# Editing a nanobody against a DUF469 protein

The target is a DUF469 domain-containing protein from Desulfoluna, possibly a single domain of it, and the binder is a 117-residue nanobody. Every structure and outcome here is computed, and each effect comes from comparing predicted interfaces, with nothing measured. Numbering runs sequentially along each chain.

Target: MKKRLRKKLHVGEFQEFGFNLTIKFTEGNTNEALDAFVETFLDEVVDPNGLDFGGGGDCFDFAGFVVLATRGSVTEEHRALTSAWLEKREDVTSFEVGELVDAWYP

Starting nanobody: EVQLVESGGGLVQPGGSLRLSCVGSGRTDNIFATGWYRQAPGQEPEFLARIFSRGRTNYADSVKGRFTISRDLAKSTVYLQMDYLKPEDTAVYYCNALNWEGGGGAWGQGTQVTVSS

Predicted starting complex, target first:
Amino acid sequence: MKKRLRKKLHVGEFQEFGFNLTIKFTEGNTNEALDAFVETFLDEVVDPNGLDFGGGGDCFDFAGFVVLATRGSVTEEHRALTSAWLEKREDVTSFEVGELVDAWYP
Amino acid sequence: EVQLVESGGGLVQPGGSLRLSCVGSGRTDNIFATGWYRQAPGQEPEFLARIFSRGRTNYADSVKGRFTISRDLAKSTVYLQMDYLKPEDTAVYYCNALNWEGGGGAWGQGTQVTVSS
């Protein structure tokens, strides 16, 4: 990739912001409970709000990244609704909804 | 780190078809989206298509109906099927991949597609 092309892709319409998500679960959480948590998260937060998500982890710790399902950037409102949903979860002991960061460039 | 290599470009007549491949190697287990872009000489780069790990796809209006993105997870490969090619599709085609560990992505080196009679 030419340096000039990468520079153009870093700004404007190609700049797509997302946010990191880290979650710690209560003791005694199981892999089956993790799968159910992820499915509920997708059904209640990700899909209804036009978002997409990728992540991994185990029944103790989970991490991922949230982006818009279409071209564009997530917003502070998307961060806020994600936080609000996580705050209501009894199976979550702590979480961090990260600041908006460029999904394309580390 | 992930490395991406595009292939499948070449010379094709108007109305023809090509299938591009984007093969990933290295760390591919944290990729959540792979996309295709192109740039012709003297033009701004253009988004074409993207496929998420969950299977959702996005297409630019300019190629919707003619281009199809797909994947083979076992081969760590994403494809761009390009049908009904036009001279205006002549460009270098790039794939990229985005990961879910802190954002960021990787880009391939590109493959040339030339549509000419």

The starting design touches the target with its framework and all three CDR loops. Framework residues Pro45, Tyr94 and Trp107 cover a patch that includes the target's Met1, Leu5 and Leu9. Phe32 in CDR1 and Trp100 in CDR3 lie on the target's strands, while CDR3's Leu98 rests against the target's Ala103 and Trp104. From CDR2, Arg50, Arg54 and Arg56 reach an acidic group on the target: Glu16, Asp47 and Asp52.

1. Asp29Ser with Asn58Asp gives a large predicted loss. Binder position 29 makes no lasting contact in either form. At binder position 58, the backbone hydrogen bond moves from the target's Ala69 to its Arg71, and the binder's Tyr37 loses its own bond to Arg71. The new carboxylate may disturb this target loop, though neither edit is tested alone.

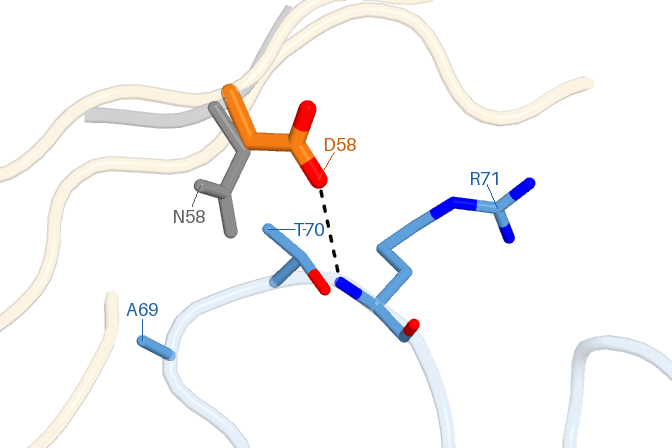
Asn58Asp is shown beside target Ala69, Thr70 and Arg71, with the old side chain gray, the new one orange and the target's residues blue. Here and below, any dashes link polar atoms that lie close in one sampled model; only those that persist from model to model count as bonds in the text.

2. Asn58Asp with Gly105Met is expected to hurt. The binder's Asp58 again bonds to the backbone of target Arg71, while its Tyr37 and Arg50 lose hydrogen bonds to that loop. The new methionine packs against target Trp104 and Tyr105 but lacks glycine's backbone bond to Trp104. The recurring rearrangement casts suspicion on the aspartate.

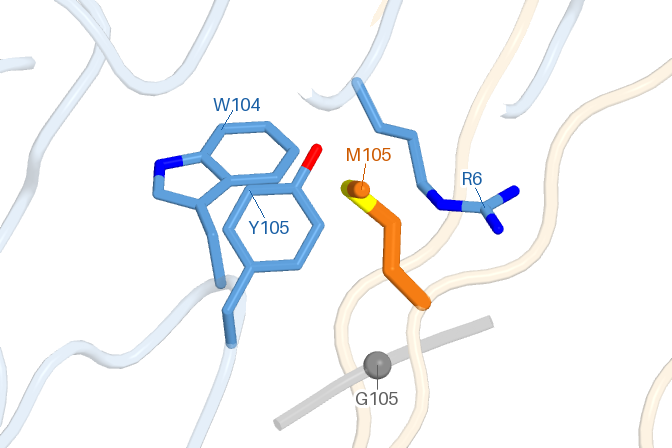
Gly105Met is shown with target Arg6, Trp104 and Tyr105.

3. Arg54Leu with Gly104Phe makes the nanobody much less likely to bind, by the model, and no reliable pose emerges. Leucine cannot reproduce the salt bridges from binder Arg54 to target Asp47 and Asp52. Phenylalanine adds bulk where the binder's backbone pairs with target Ala103. Either could be responsible.

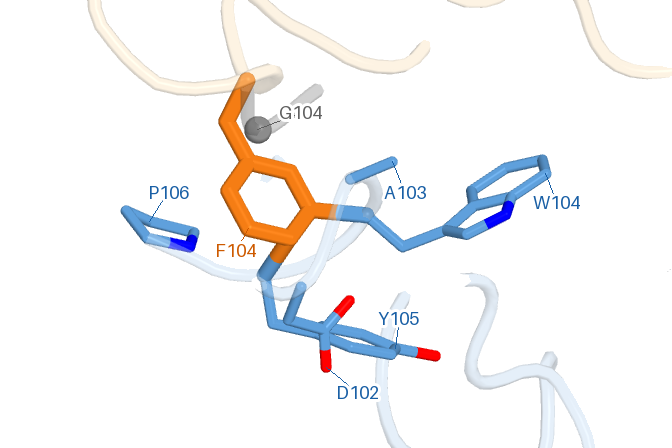
Gly104Phe is shown against the target stretch from Asp102 to Pro106.

4. Arg54Tyr with Trp100Ser is computed to be unfavorable. The tyrosine gives up the salt bridges and only grazes the target. Serine makes little contact, whereas tryptophan covered target Gly54, Gly55, Gly56 and Ala63. Glycines leave a strand's backbone exposed, which plausibly suits a broad, flat ring. The pose shifts, and new contacts elsewhere do not make up the difference.

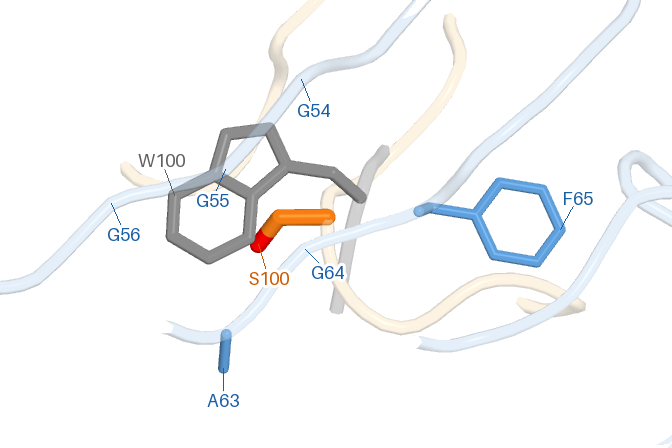
Trp100Ser is shown over target Gly54 to Gly56 and Ala63 to Phe65.

5. A large predicted loss follows Arg50Lys with Phe52Leu. Binder Arg50 paired with target Glu16 and bonded to the backbone of Thr70, but lysine manages neither. Leucine still touches target Asp52 but misses Val67 and Ala69, which the phenyl ring reached. Both edits preserve general character, so shape and reach probably matter here.

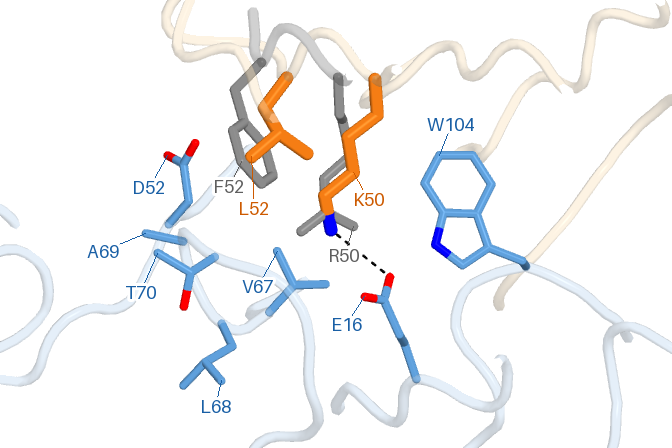
Arg50Lys and Phe52Leu are shown near target Glu16, Asp52 and Val67 to Thr70.

6. Arg54Lys with Arg56Tyr is expected to hurt badly. The model cannot place this mutant with confidence, so its contacts are unknown. Both original arginines formed salt bridges with target Asp47 and Asp52, and a lone lysine may be too little for that acidic patch.

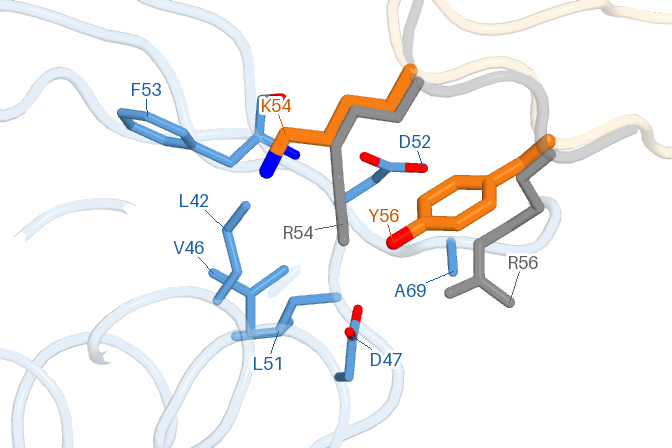
Arg54Lys and Arg56Tyr, laid onto the earlier design's pose, are shown near target Leu42, Asp47, Asp52 and Ala69.

7. Arg50Asp with Arg56Pro is predicted to be very harmful, again leaving no dependable pose. Aspartate puts a negative charge where arginine paired with target Glu16, inviting repulsion. Proline removes another positive charge and may distort the CDR2 backbone.

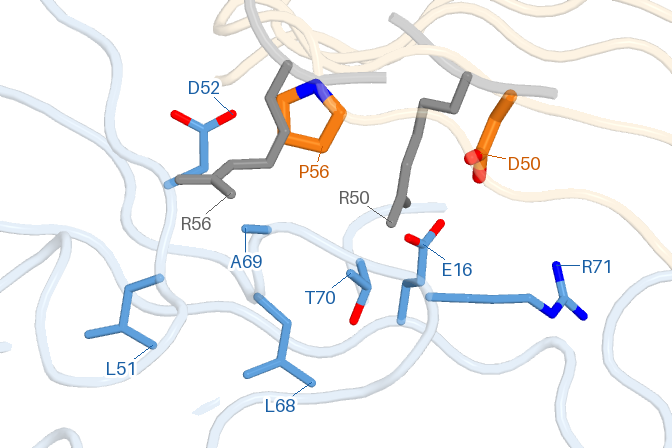
Arg50Asp and Arg56Pro are shown near target Glu16, Asp52 and Leu68 to Arg71.

8. With Phe32Trp and Arg54Lys, the nanobody is far less likely to bind, by the model. Its placement is uncertain. Tryptophan may be too large for the spot where phenylalanine met target Gly54, Phe65 and Val67, but the lysine, shared with mutant 6, is an equally plausible cause.

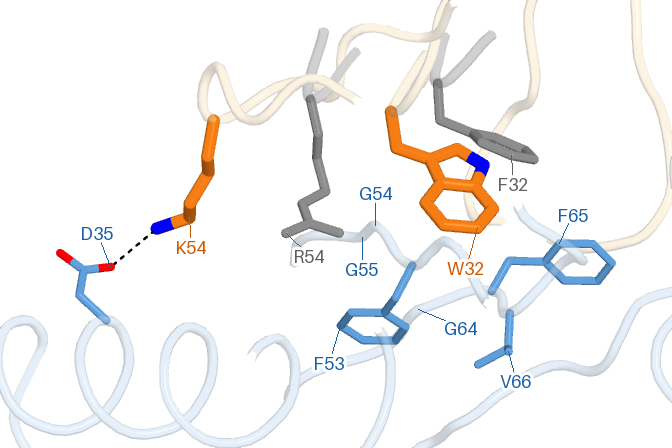
Phe32Trp and Arg54Lys are shown with target residues including Phe53, Gly54, Gly55 and Phe65.

9. Arg50Lys with Leu98Arg is computed to be strongly unfavorable. The pose moves, and the lysine lies against target Trp104, without a salt bridge to Glu16. The new arginine reaches target Phe65 and the backbone of Asp102 but lacks leucine's packing on Trp104. The binder's Tyr37 and Pro45 also come away from target Phe14, so the disturbance extends into the framework.

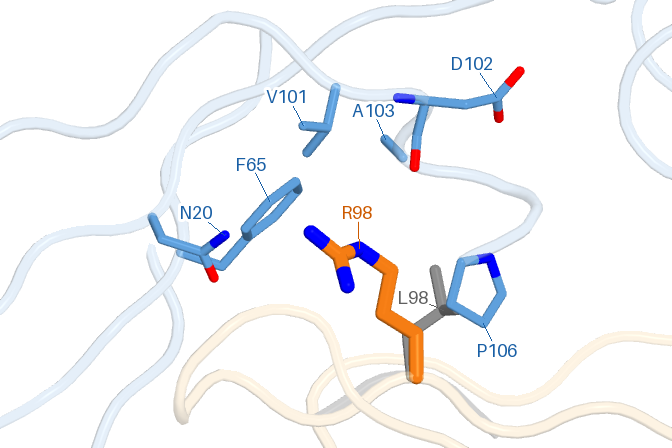
Leu98Arg is shown near target Phe65, Asp102 and Ala103, with the old binder laid onto the new pose.

10. Phe32Leu with Arg56Thr brings a predicted gain, and this mutant becomes the working design. Leucine keeps the contact with target Val67 and meets Phe53 in place of Gly54 and Phe65. Threonine trades arginine's salt bridges for a hydrogen bond to target Asp52, and binder Arg50 gains a bond to the backbone of target Leu68. A charge at binder position 56 thus seems dispensable with Arg54 present, although the gain cannot be assigned to either edit.

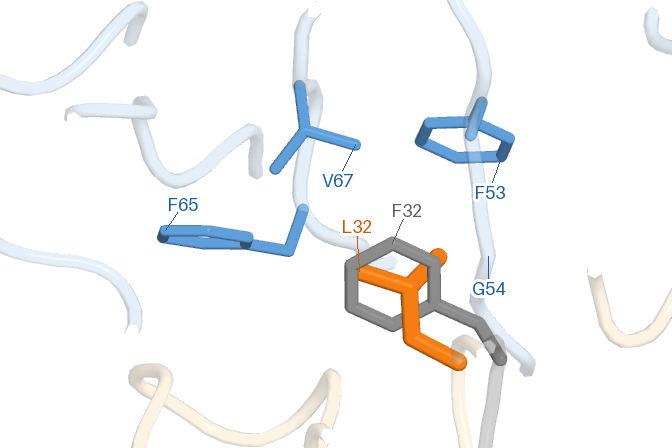
Phe32Leu is shown with target Phe53, Gly54, Phe65 and Val67.

11. Asn58Gln with Gly102Asp is expected to hurt the working design severely, and the model finds no convincing pose. Binder Asn58 rested on target Thr70, while binder Gly102 only brushed target Pro106. A longer amide may fit poorly, or aspartate may restrict CDR3; the contacts do not settle which.

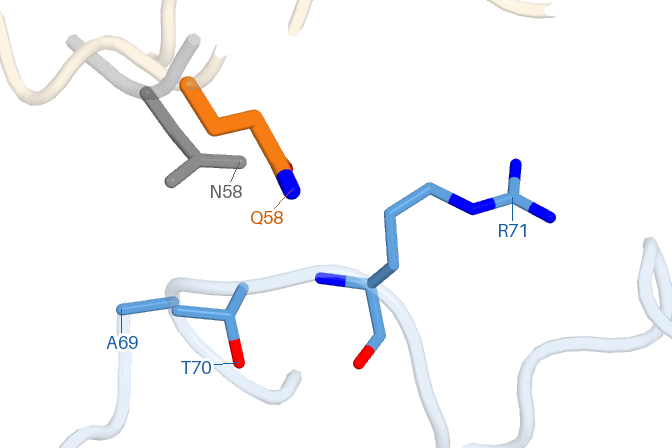
Asn58Gln is shown beside target Ala69, Thr70 and Arg71.

12. Ala33Tyr with Gly105Met is predicted to be helpful, and both edits join the working design. Alanine had no stable contact, whereas tyrosine packs on target Glu16 and hydrogen-bonds to it and to Trp104. Methionine packs on that same tryptophan and makes a backbone bond to it, where glycine was only just touching. The pair plausibly encloses the target's ring more fully. Gly105Met also appeared in the unfavorable mutant 2, so its separate value is unclear.

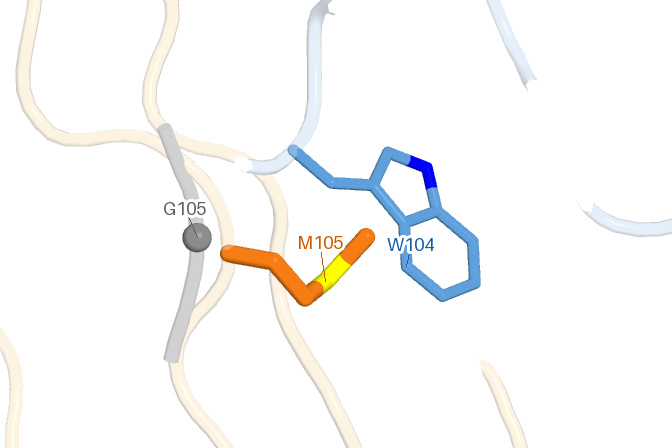
Gly105Met is shown with target Trp104.

13. Phe52Gln with Gly104Ser produces a large predicted loss. Glutamine hydrogen-bonds to target Asp52 and the backbone of Ala69 but leaves Val67 uncovered. Serine loses glycine's light contact, and the binder's Tyr33 and Met105 lose their bonds to target Trp104. New polar contacts apparently do not compensate for these losses.

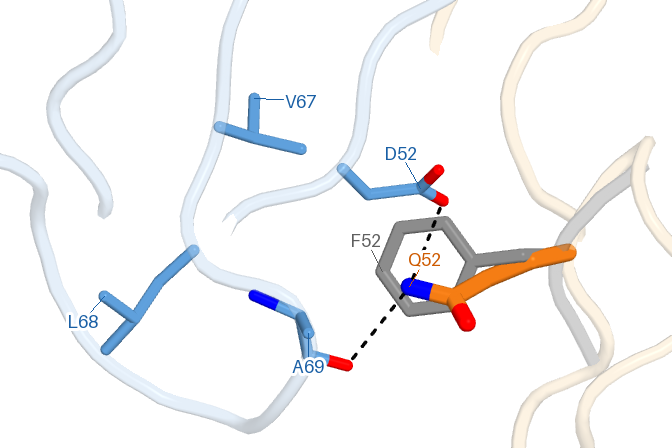
Phe52Gln is shown with target Asp52, Val67, Leu68 and Ala69.

14. Thr34Ser with Asn99Leu is predicted to be harmless, with no clear benefit, so the working design stays as it is. Neither binder position holds a steady contact before or after. Elsewhere, binder Leu32 and Trp100 gain packing while Met105 loses its backbone bond, changes that may roughly cancel.

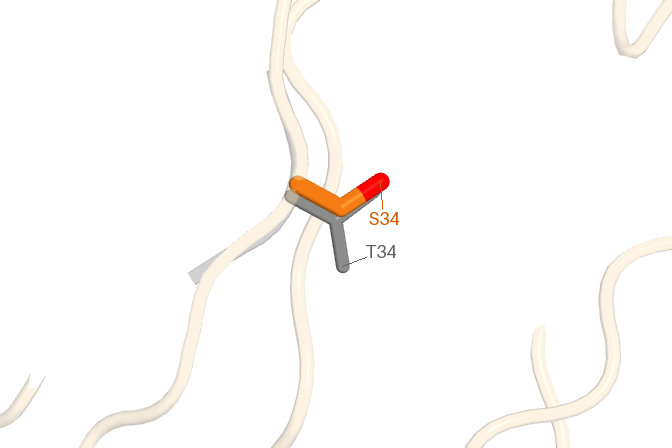
Thr34Ser is shown with no target residue close enough to be drawn.

15. Tyr33Asn with Trp100Phe leaves the nanobody much less likely to bind, by the model, and without a trustworthy pose. Asparagine is probably too short to link target Glu16 and Trp104 as tyrosine did. Phenylalanine offers less surface than tryptophan to the target's glycine-rich strands.

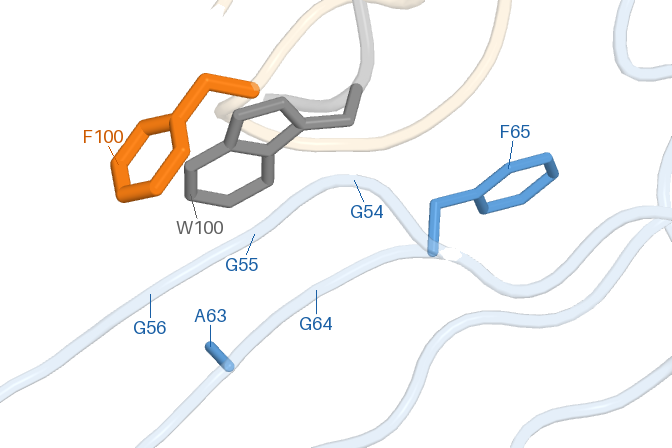
Trp100Phe is shown over target Gly54 to Gly56 and Ala63 to Phe65.

16. Tyr33Phe with Arg54Lys is computed to be highly unfavorable. Without the hydroxyl, the binder's ring loses its bonds to target Glu16 and Trp104 and only skims Val67. Lysine keeps the salt bridge to target Asp47 but not to Asp52, and no longer packs on Leu42. Binder Arg50 also loses its bonds to the target backbone. Two modest chemical changes together appear to loosen the polar network.

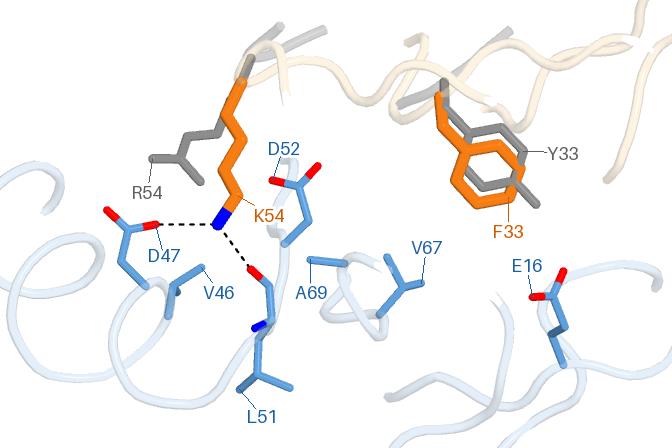
Arg54Lys and Tyr33Phe are shown near target Glu16, Asp47, Asp52 and Val67.

The best design overall is mutant 12, carrying Phe32Leu, Ala33Tyr, Arg56Thr and Gly105Met. The model is confident in its interface and finds it far more likely to bind than the starting nanobody.

Final nanobody: EVQLVESGGGLVQPGGSLRLSCVGSGRTDNILYTGWYRQAPGQEPEFLARIFSRGTTNYADSVKGRFTISRDLAKSTVYLQMDYLKPEDTAVYYCNALNWEGGGMAWGQGTQVTVSS

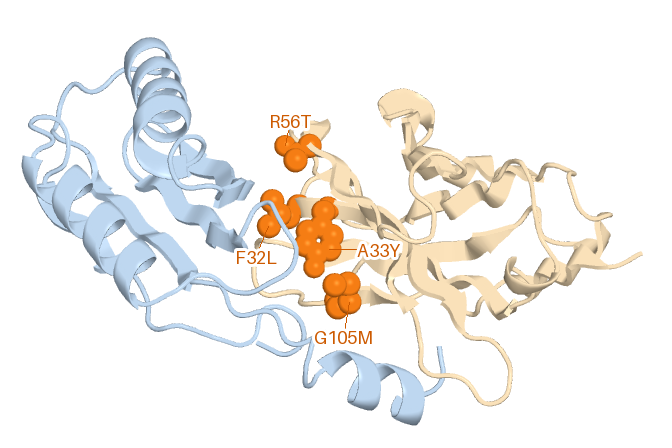
The whole final complex is shown with the target pale blue, the binder pale orange and the side chains that differ from the start as orange spheres.

What the predictions favor against this target is precise polar pairing surrounded by hydrophobic packing, though paired edits make each position's role an inference. On the polar side, they favor binder Arg54 for target Asp47 and Asp52, binder Arg50 for target Glu16 and the nearby loop backbone, and binder Tyr33 to link target Glu16 with Trp104. A small polar threonine suffices at binder position 56.

For packing, they favor the binder's broad Trp100 over the target's glycines, its Phe52 and Leu32 around target Val67, and its Leu98 and Met105 against target Trp104. The framework's Tyr37, Pro45, Tyr94 and Trp107 cover the target's Met1, Leu5, Leu9 and Phe14 throughout the improved design, though they were never edited.

The predictions argue against replacing binder Arg50 or Arg54, even with lysine, and against shrinking Trp100, giving up the ring of Phe52 or removing the hydroxyl of Tyr33. Changes to binder Asn58 and Gly104 also warrant caution, since every mutant that altered either is a predicted loss.